# Shaping a nanobody against a Rieske domain-containing protein

The target is a Rieske domain-containing protein, or possibly one domain of it: MKKYIGLVMVILLFTSCAKEETLIPDLPVNFSAPLTDPRLSRLSTAGGAVTLTGYGVAGIIIYRRADNAYVAYDRCSTVNPEQKNAVVVDDPSLTATDPVSGAKYSLYDGSPVKAPAKTSLKQYGVTIAGNTLQVTN

The starting binder is a nanobody of 117 residues: QVQLVESGGGLVQAGGSLRLSCAASGITVRDYSLAWYRQDPGKQRALVARILALGMTFYDDSVKGRFTISRDNAKNTVHLQMNSLKPEDTAVYYCNAFNPKKRKRYWGQGTQVTVSS

Here is the predicted structure of the unmutated complex.
């Protein structure tokens, strides 16, 4: 009896730990370009962001954080994601905005920074091999 | 196991102050993106303030200049200092922690804030 109660408590505590659900379809993404590609020119400076169309659900943003880590997100807003509204990088490039809902997301980690956003942007993997940047899922 | 426990809510007169606290266990708040959300009856939770792991902060326009989010890594807590409270600030306030590497989030149980005229 006690070990079954303990197991149930442990299971309930683990199930209260919610992995942040993404409502954005996981379409294949495989972008590759040299860092010298003109499309990537804003990544030469920390805090820079670039937008690429034709990848993922609504395009991608690639962002160079102040700590020089690279991150990439699907531009599909998590507010009414079935509408596939593409977020736009703000000025300064600390956040991106869904122009339909007004929701905002931090480019540092994709997390919501203005209502009605509640769920983070879908993130892709970024690797640098030599002078080549790759974005994959 | 991860737990977030809010405290510091209550009844306060307009113009007063409250300090909300969220004690975390099972995580190290230093590595997390931390936030306070509010929920009005019949509405979805809305972001009030966020502090990123790097330390940058964001505030809803309605609270900017009145509320301050902060993190205390030594005590493993996150706080919301709420000054110049208005009746419109009445809501249930929830602590939220997000691990951007693992893409996991946790919620507290909420604490009621009631601001009377």
């Amino acid at each position: 009896m006690k070990k079954y109660i303990g197991l149930v408590m442990v299971i309930l505590l683990f199930t209260s730990c919610a992995k942040e659900e993404t409502l954005i379809p996981d379409l294949p993404v495989n972008f590759s370009a040299p860092l010298t590609d003109p499309r990537l020119s804003r990544l030469s400076t920390a805090g820079g962001a670039v937008t690429l169309t034709g990848y993922g659900v609504a395009g991608i943003i690639i962002y160079r954080r102040a700590d020089n880590a690279y991150v990439a997100y699907d531009r599909c807003s998590t507010v009414n994601p079935e509408q596939k509204n593409a977020v736009v990088v703000d000025d300064p490039s600390l956040t991106a905005t869904d122009p339909v809902s007004g929701a905002k997301y931090s480019l540092y980690d994709g997390s919501p920074v203005k209502a009605p956003a509640k769920t983070s942007l879908k993130q892709y993997g970024v690797t640098i091999a030599g002078n080549t940047l790759q974005v994959t899922n | 196991q991860v737990q977030l426990v809010e405290s510091g809510g209550g009844l306060v007169q307009a113009g007063g102050s409250l300090r909300l606290s969220c004690a975390a266990s099972g995580i190290t708040v230093r590595d997390y993106s931390l936030a306070w959300y509010r929920q009005d009856p019949g509405k979805q939770r809305a972001l009030v303030a966020r502090i990123l792991a790097l330390g940058m902060t964001f505030y809803d326009d309605s609270v900017k200049g009145r509320f301050t989010i902060s993190r205390d890594n030594a005590k493993n807590t996150v706080h919301l200092q709420m000054n110049s409270l208005k009746p419109e600030d009445t809501a249930v306030y929830y602590c939220n922690a997000f691990n951007p590497k693992k893409r996991k989030r946790y919620w507290g149980q909420g604490t009621q804030v009631t601001v009377s005229s």

The site centers on the target's loop from Y108 to A115, with L94, T95, S106 and the stretch from K118 to Q123 around it. The binder meets it with its CDR loops and part of its framework. Residues are numbered sequentially along each chain, not by an antibody scheme.

Nothing here has been made or tested: structures and binding effects alike are computed. Each round makes one replacement in the best design so far and is judged against that design.

## Position 98 in CDR3

What does F to W at position 98 do, where the binder's phenyl ring rests against the target's E20, S111 and S120? It is predicted to impair binding. W98 keeps S120 and reaches D109 but leaves E20 and S111. Elsewhere, binder L47 gains target K114, while binder R105 loses E20. The larger ring may not fit in the same seat.

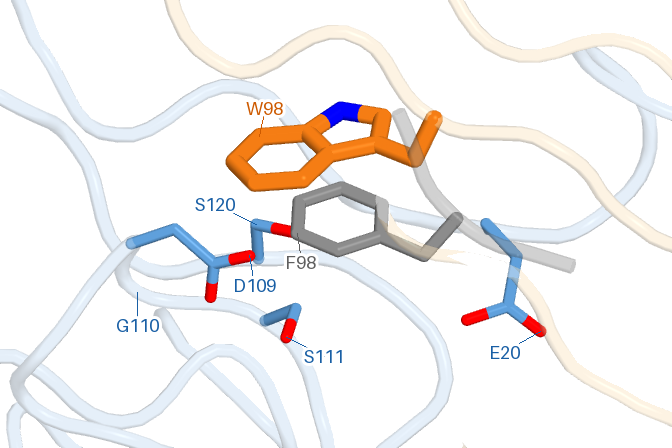
F to W at position 98 near target E20, D109, S111 and S120, with the old side chain gray, the new one orange and target residues blue. In every panel, a dashed line is a polar contact in that particular model; only those that persist from model to model count as bonds in the text.

How does F to K at position 98 fare, with a positive charge replacing the ring that lies on target E20, S111 and S120? It comes out far behind in the prediction. K98 touches S120 and hydrogen-bonds to the backbone of D109, but the binder shifts, and its L52 leaves target Y108 as A53 and P100 move onto it. Binder R50 also gains a hydrogen bond to target S111. These new bonds apparently cannot make up for a flat, nonpolar ring.

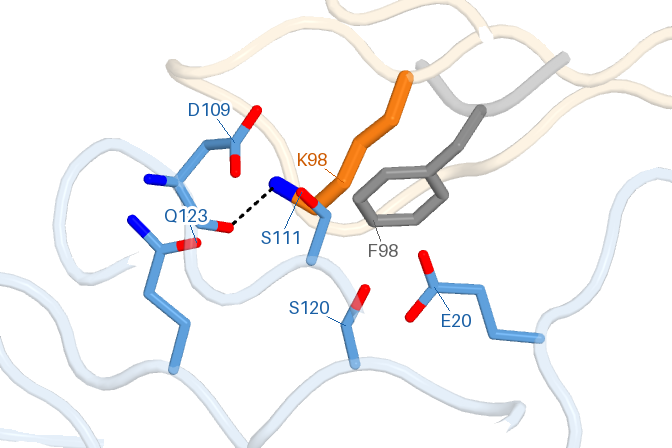
F to K at position 98, with target E20, D109, S111, S120 and Q123.

And F to S at position 98, which offers those same target residues a small polar group? This variant is predicted to bind more weakly. S98 only grazes E20 and S120, and binder S33 loses its hydrogen bond to target D109, although binder P100 and K101 pick up S120 and Q123. Serine is probably too short to fill the space.

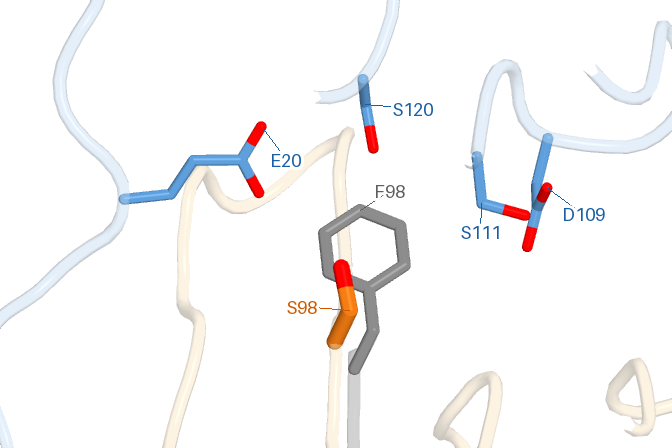
F to S at position 98, with target E20, D109, S111 and S120.

## CDR2 and the tip of CDR3

Binder L54 leans on target Y108, so what follows from Y to Y packing after L to Y at position 54? Predicted binding is about the same, and the leucine stays. Y54 also lies against Y108, which suggests that an aromatic ring adds little here.

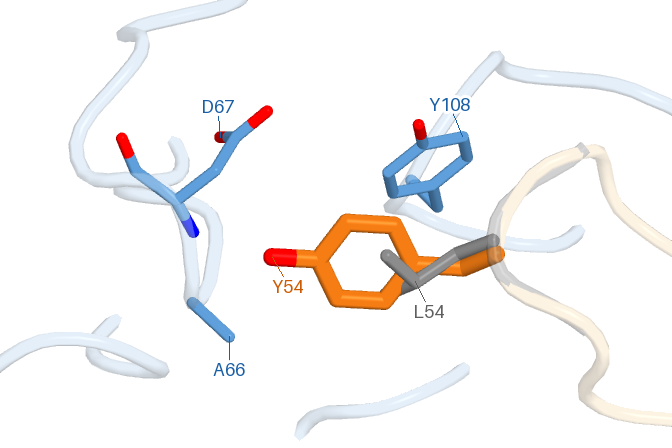
L to Y at position 54, with target A66, D67 and Y108.

Binder R50 lies along target S111 and P112 and hydrogen-bonds to the backbone of P112. What happens with R to N at position 50? The design falls far behind in the prediction. No reliable bound arrangement emerges, so new contacts cannot be read. Asparagine can donate hydrogen bonds but probably lacks the reach.

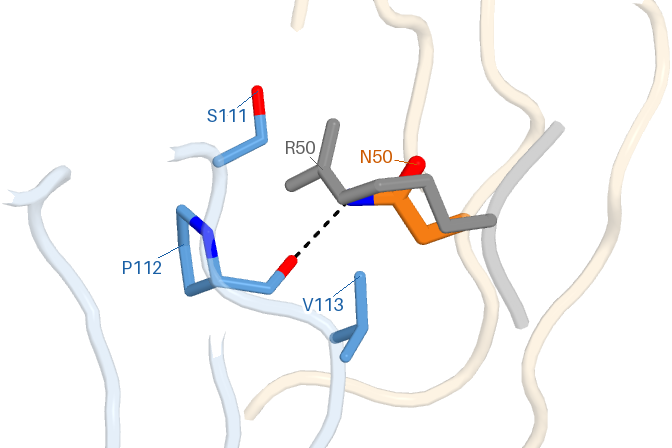
R to N at position 50, with target S111, P112 and V113.

What about K to Y at position 102, a CDR3 residue with no lasting hold on the target? The prediction hardly moves, and the lysine stays. Y102 finds no stable partner either, so this position likely lies outside the interface.

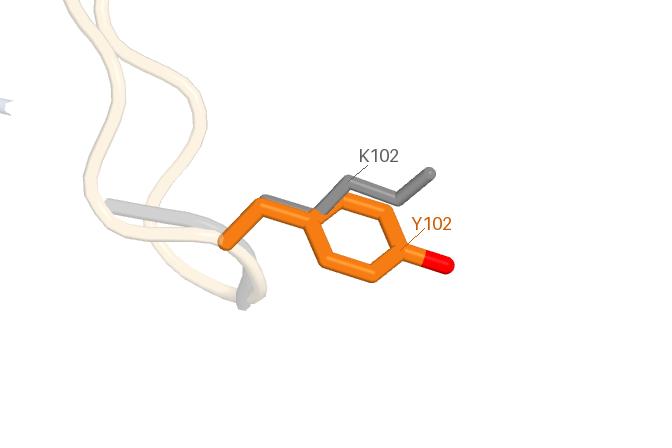
K to Y at position 102, with no target residue close enough to be drawn.

How does R to L at position 50 work out, putting a purely nonpolar side chain where arginine meets target S111 and P112? It is predicted to impair binding severely. The binder's placement becomes uncertain. Leucine is shorter, and its side chain cannot supply the hydrogen bond to P112, either of which could matter.

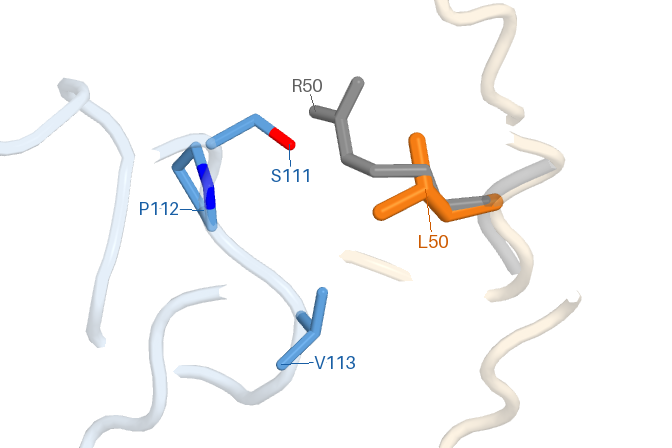
R to L at position 50, laid onto the earlier design's pose, with target S111, P112 and V113.

Glutamine is polar and longer than asparagine, so where does R to Q at position 50 leave the grip on target S111 and P112? This design is also predicted to bind far more weakly, again without a trustworthy placement. Taken together, the replacements suggest that this spot needs arginine's length, its charged hydrogen-bonding tip, or both.

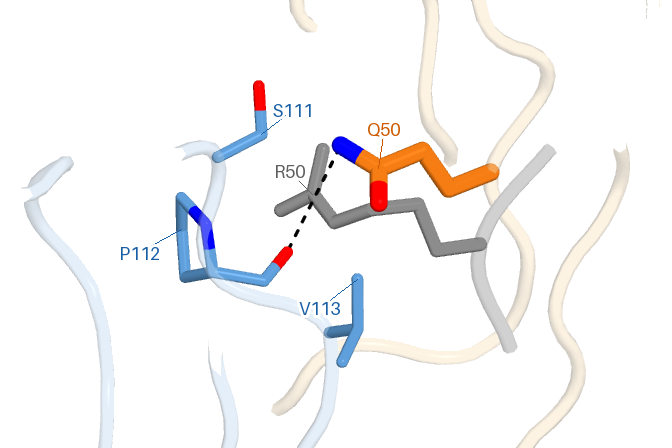
R to Q at position 50, with target S111, P112 and V113.

The ring of binder F58 sits against target T95 and V113. What is the effect of F to I at position 58? It comes out far behind in the prediction, and the model cannot place the binder with confidence. Being nonpolar seems not to be enough, perhaps because branched isoleucine cannot span those residues as a broad ring does.

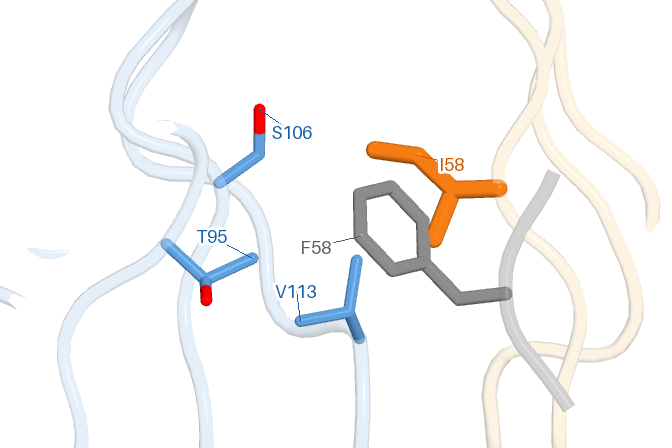
F to I at position 58, with target T95, S106 and V113.

What comes of L to N at position 54, where the binder's leucine touches target Y108? It is predicted to improve binding, and this variant becomes the best design so far. N54 still rests on Y108, as leucine and tyrosine both do, so the contacts do not explain the gain. A small polar residue may suit the shape or water exposure of this loop.

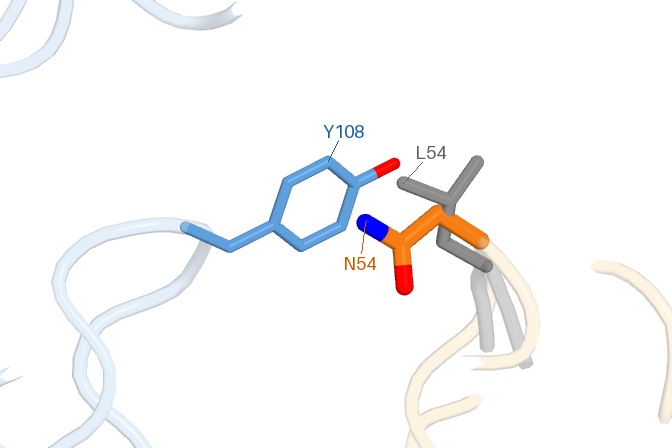
L to N at position 54, with target Y108.

## CDR3 and CDR2 along the target's Y108 to Q123 stretch

In the design that now carries N54, binder R103 lies against target Q123. How does R to K at position 103 compare? The lysine version is predicted to bind more weakly. K103 only brushes target E21 and Q123, though binder R105 gains a salt bridge to E21. Since the charge is unchanged, arginine's longer reach and flat tip are probably what count.

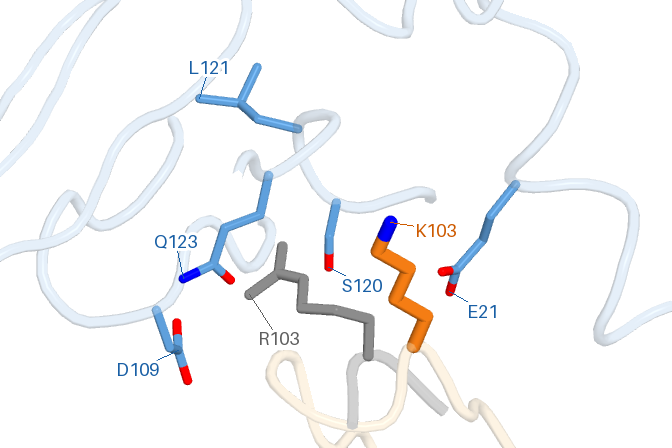
R to K at position 103, with target E21, D109, S120, L121 and Q123.

Binder F98 now rests on target S111 and S120. What does the added hydroxyl of F to Y at position 98 bring? It puts the design behind in the prediction. Y98 touches the same residues, so the contacts offer no explanation. The hydroxyl may be crowded or lack a partner, which would fit the other results here: a plain phenyl ring seems to match the space best.

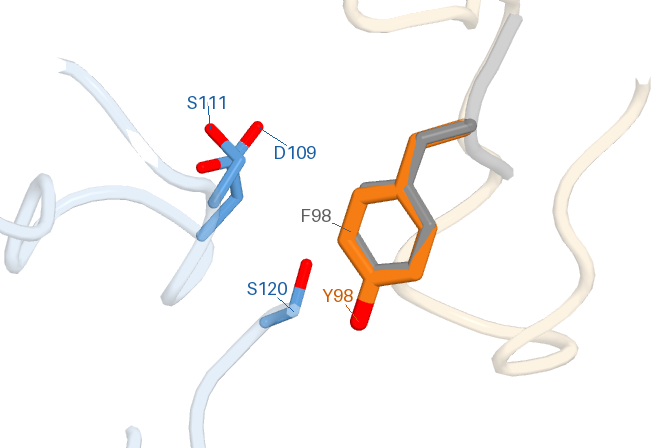
F to Y at position 98, with target D109, S111 and S120.

With N54 in place, how does R to L at position 50 fare, removing the arginine that lies on target S111 and bonds to P112? Once more it is predicted to impair binding greatly, and no dependable complex forms in the model. The need for arginine appears to hold with either residue at position 54.

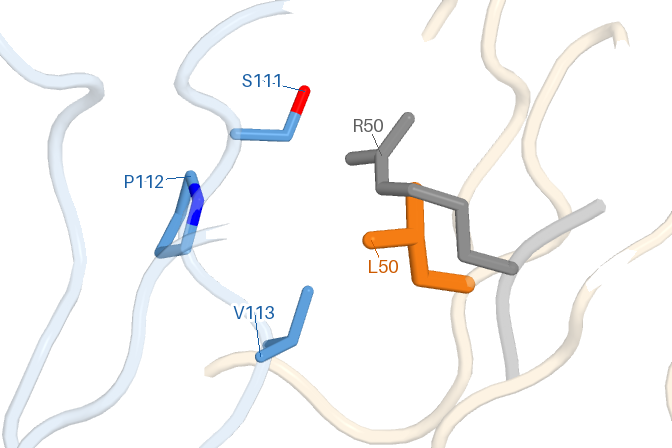
R to L at position 50, with target S111, P112 and V113.

Binder R105 hydrogen-bonds to the backbone of target K118, and both bonds to and rests on T119. What does the charge reversal of R to D at position 105 do? It comes out ahead in the prediction and joins N54 in the best design so far. Yet D105 has no persistent target contact, and binder S33 loses a hydrogen bond to target S111. The contacts do not account for the gain. A negative charge might be more comfortable near the target's K19 and K118, but acidic E20 is also close, so this is only a guess.

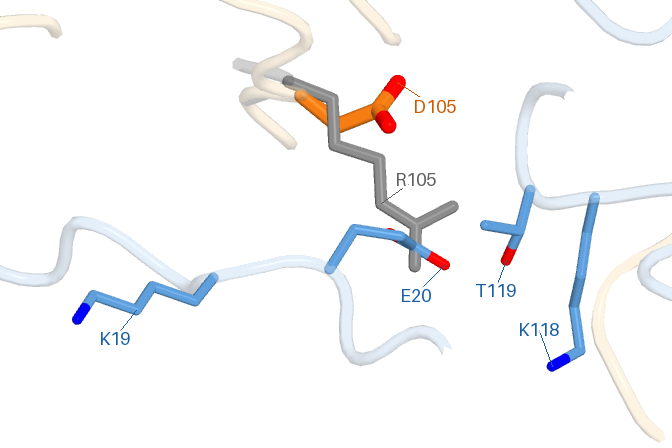
R to D at position 105, with target K19, E20, K118 and T119.

What results from L to T at position 52, where the binder's leucine nestles against target S106 and Y108? The variant is predicted to bind more weakly, so the leucine stays. T52 makes only glancing contact with S106, Y108 and D109, and binder Y37 loses target K118. Binder S33 and R50 gain hydrogen bonds to target D109 and S111, and binder F58 reaches S106, but these apparently do not replace leucine's nonpolar bulk.

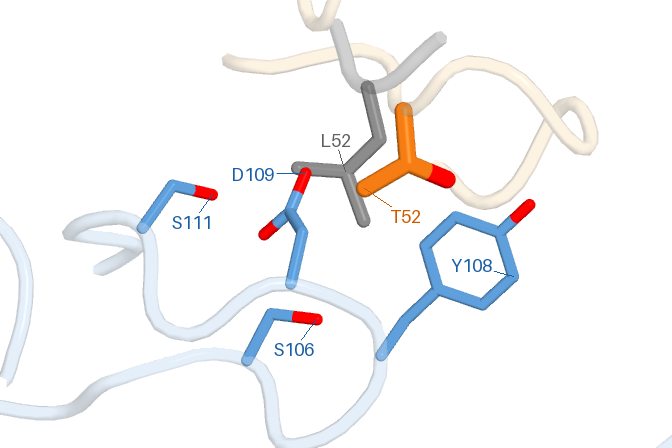
L to T at position 52, with target S106, Y108, D109 and S111.

## The resulting interface

The best design overall carries L to N at position 54 and R to D at position 105. It comes out far ahead of the start in the prediction, with a confidently modelled interface.

Its sequence is: QVQLVESGGGLVQAGGSLRLSCAASGITVRDYSLAWYRQDPGKQRALVARILANGMTFYDDSVKGRFTISRDNAKNTVHLQMNSLKPEDTAVYYCNAFNPKKRKDYWGQGTQVTVSS

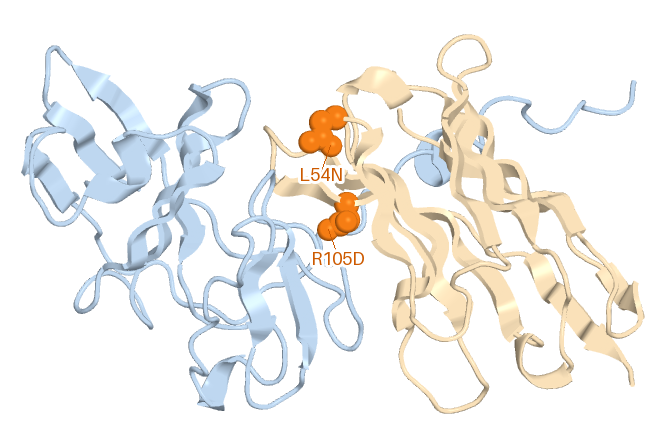
The whole final complex, with the target pale blue, the binder pale orange and the side chains that differ from the start as orange spheres.

The predictions favor a binder built around R50, reaching the backbone of target P112, and phenylalanines at 58, over target T95 and V113, and at 98, over target D109, S111 and S120. They also favor leucine's bulk at 52, against target S106 and Y108, and arginine at 103, which in the final model hydrogen-bonds to target Q123 and the backbones of D109 and L121. Binder Y37, Q44, L47, M56 and P100 add contacts but are never varied.

There is more freedom around this core. The predictions prefer asparagine at 54 and aspartate at 105, for reasons the contacts leave open, and are indifferent between lysine and tyrosine at 102. They argue against shortening the side chains at 50, 52, 58 and 103, and against making position 98 larger, smaller or more polar. New hydrogen bonds alone are a poor guide here, since they appear in designs predicted to bind more weakly.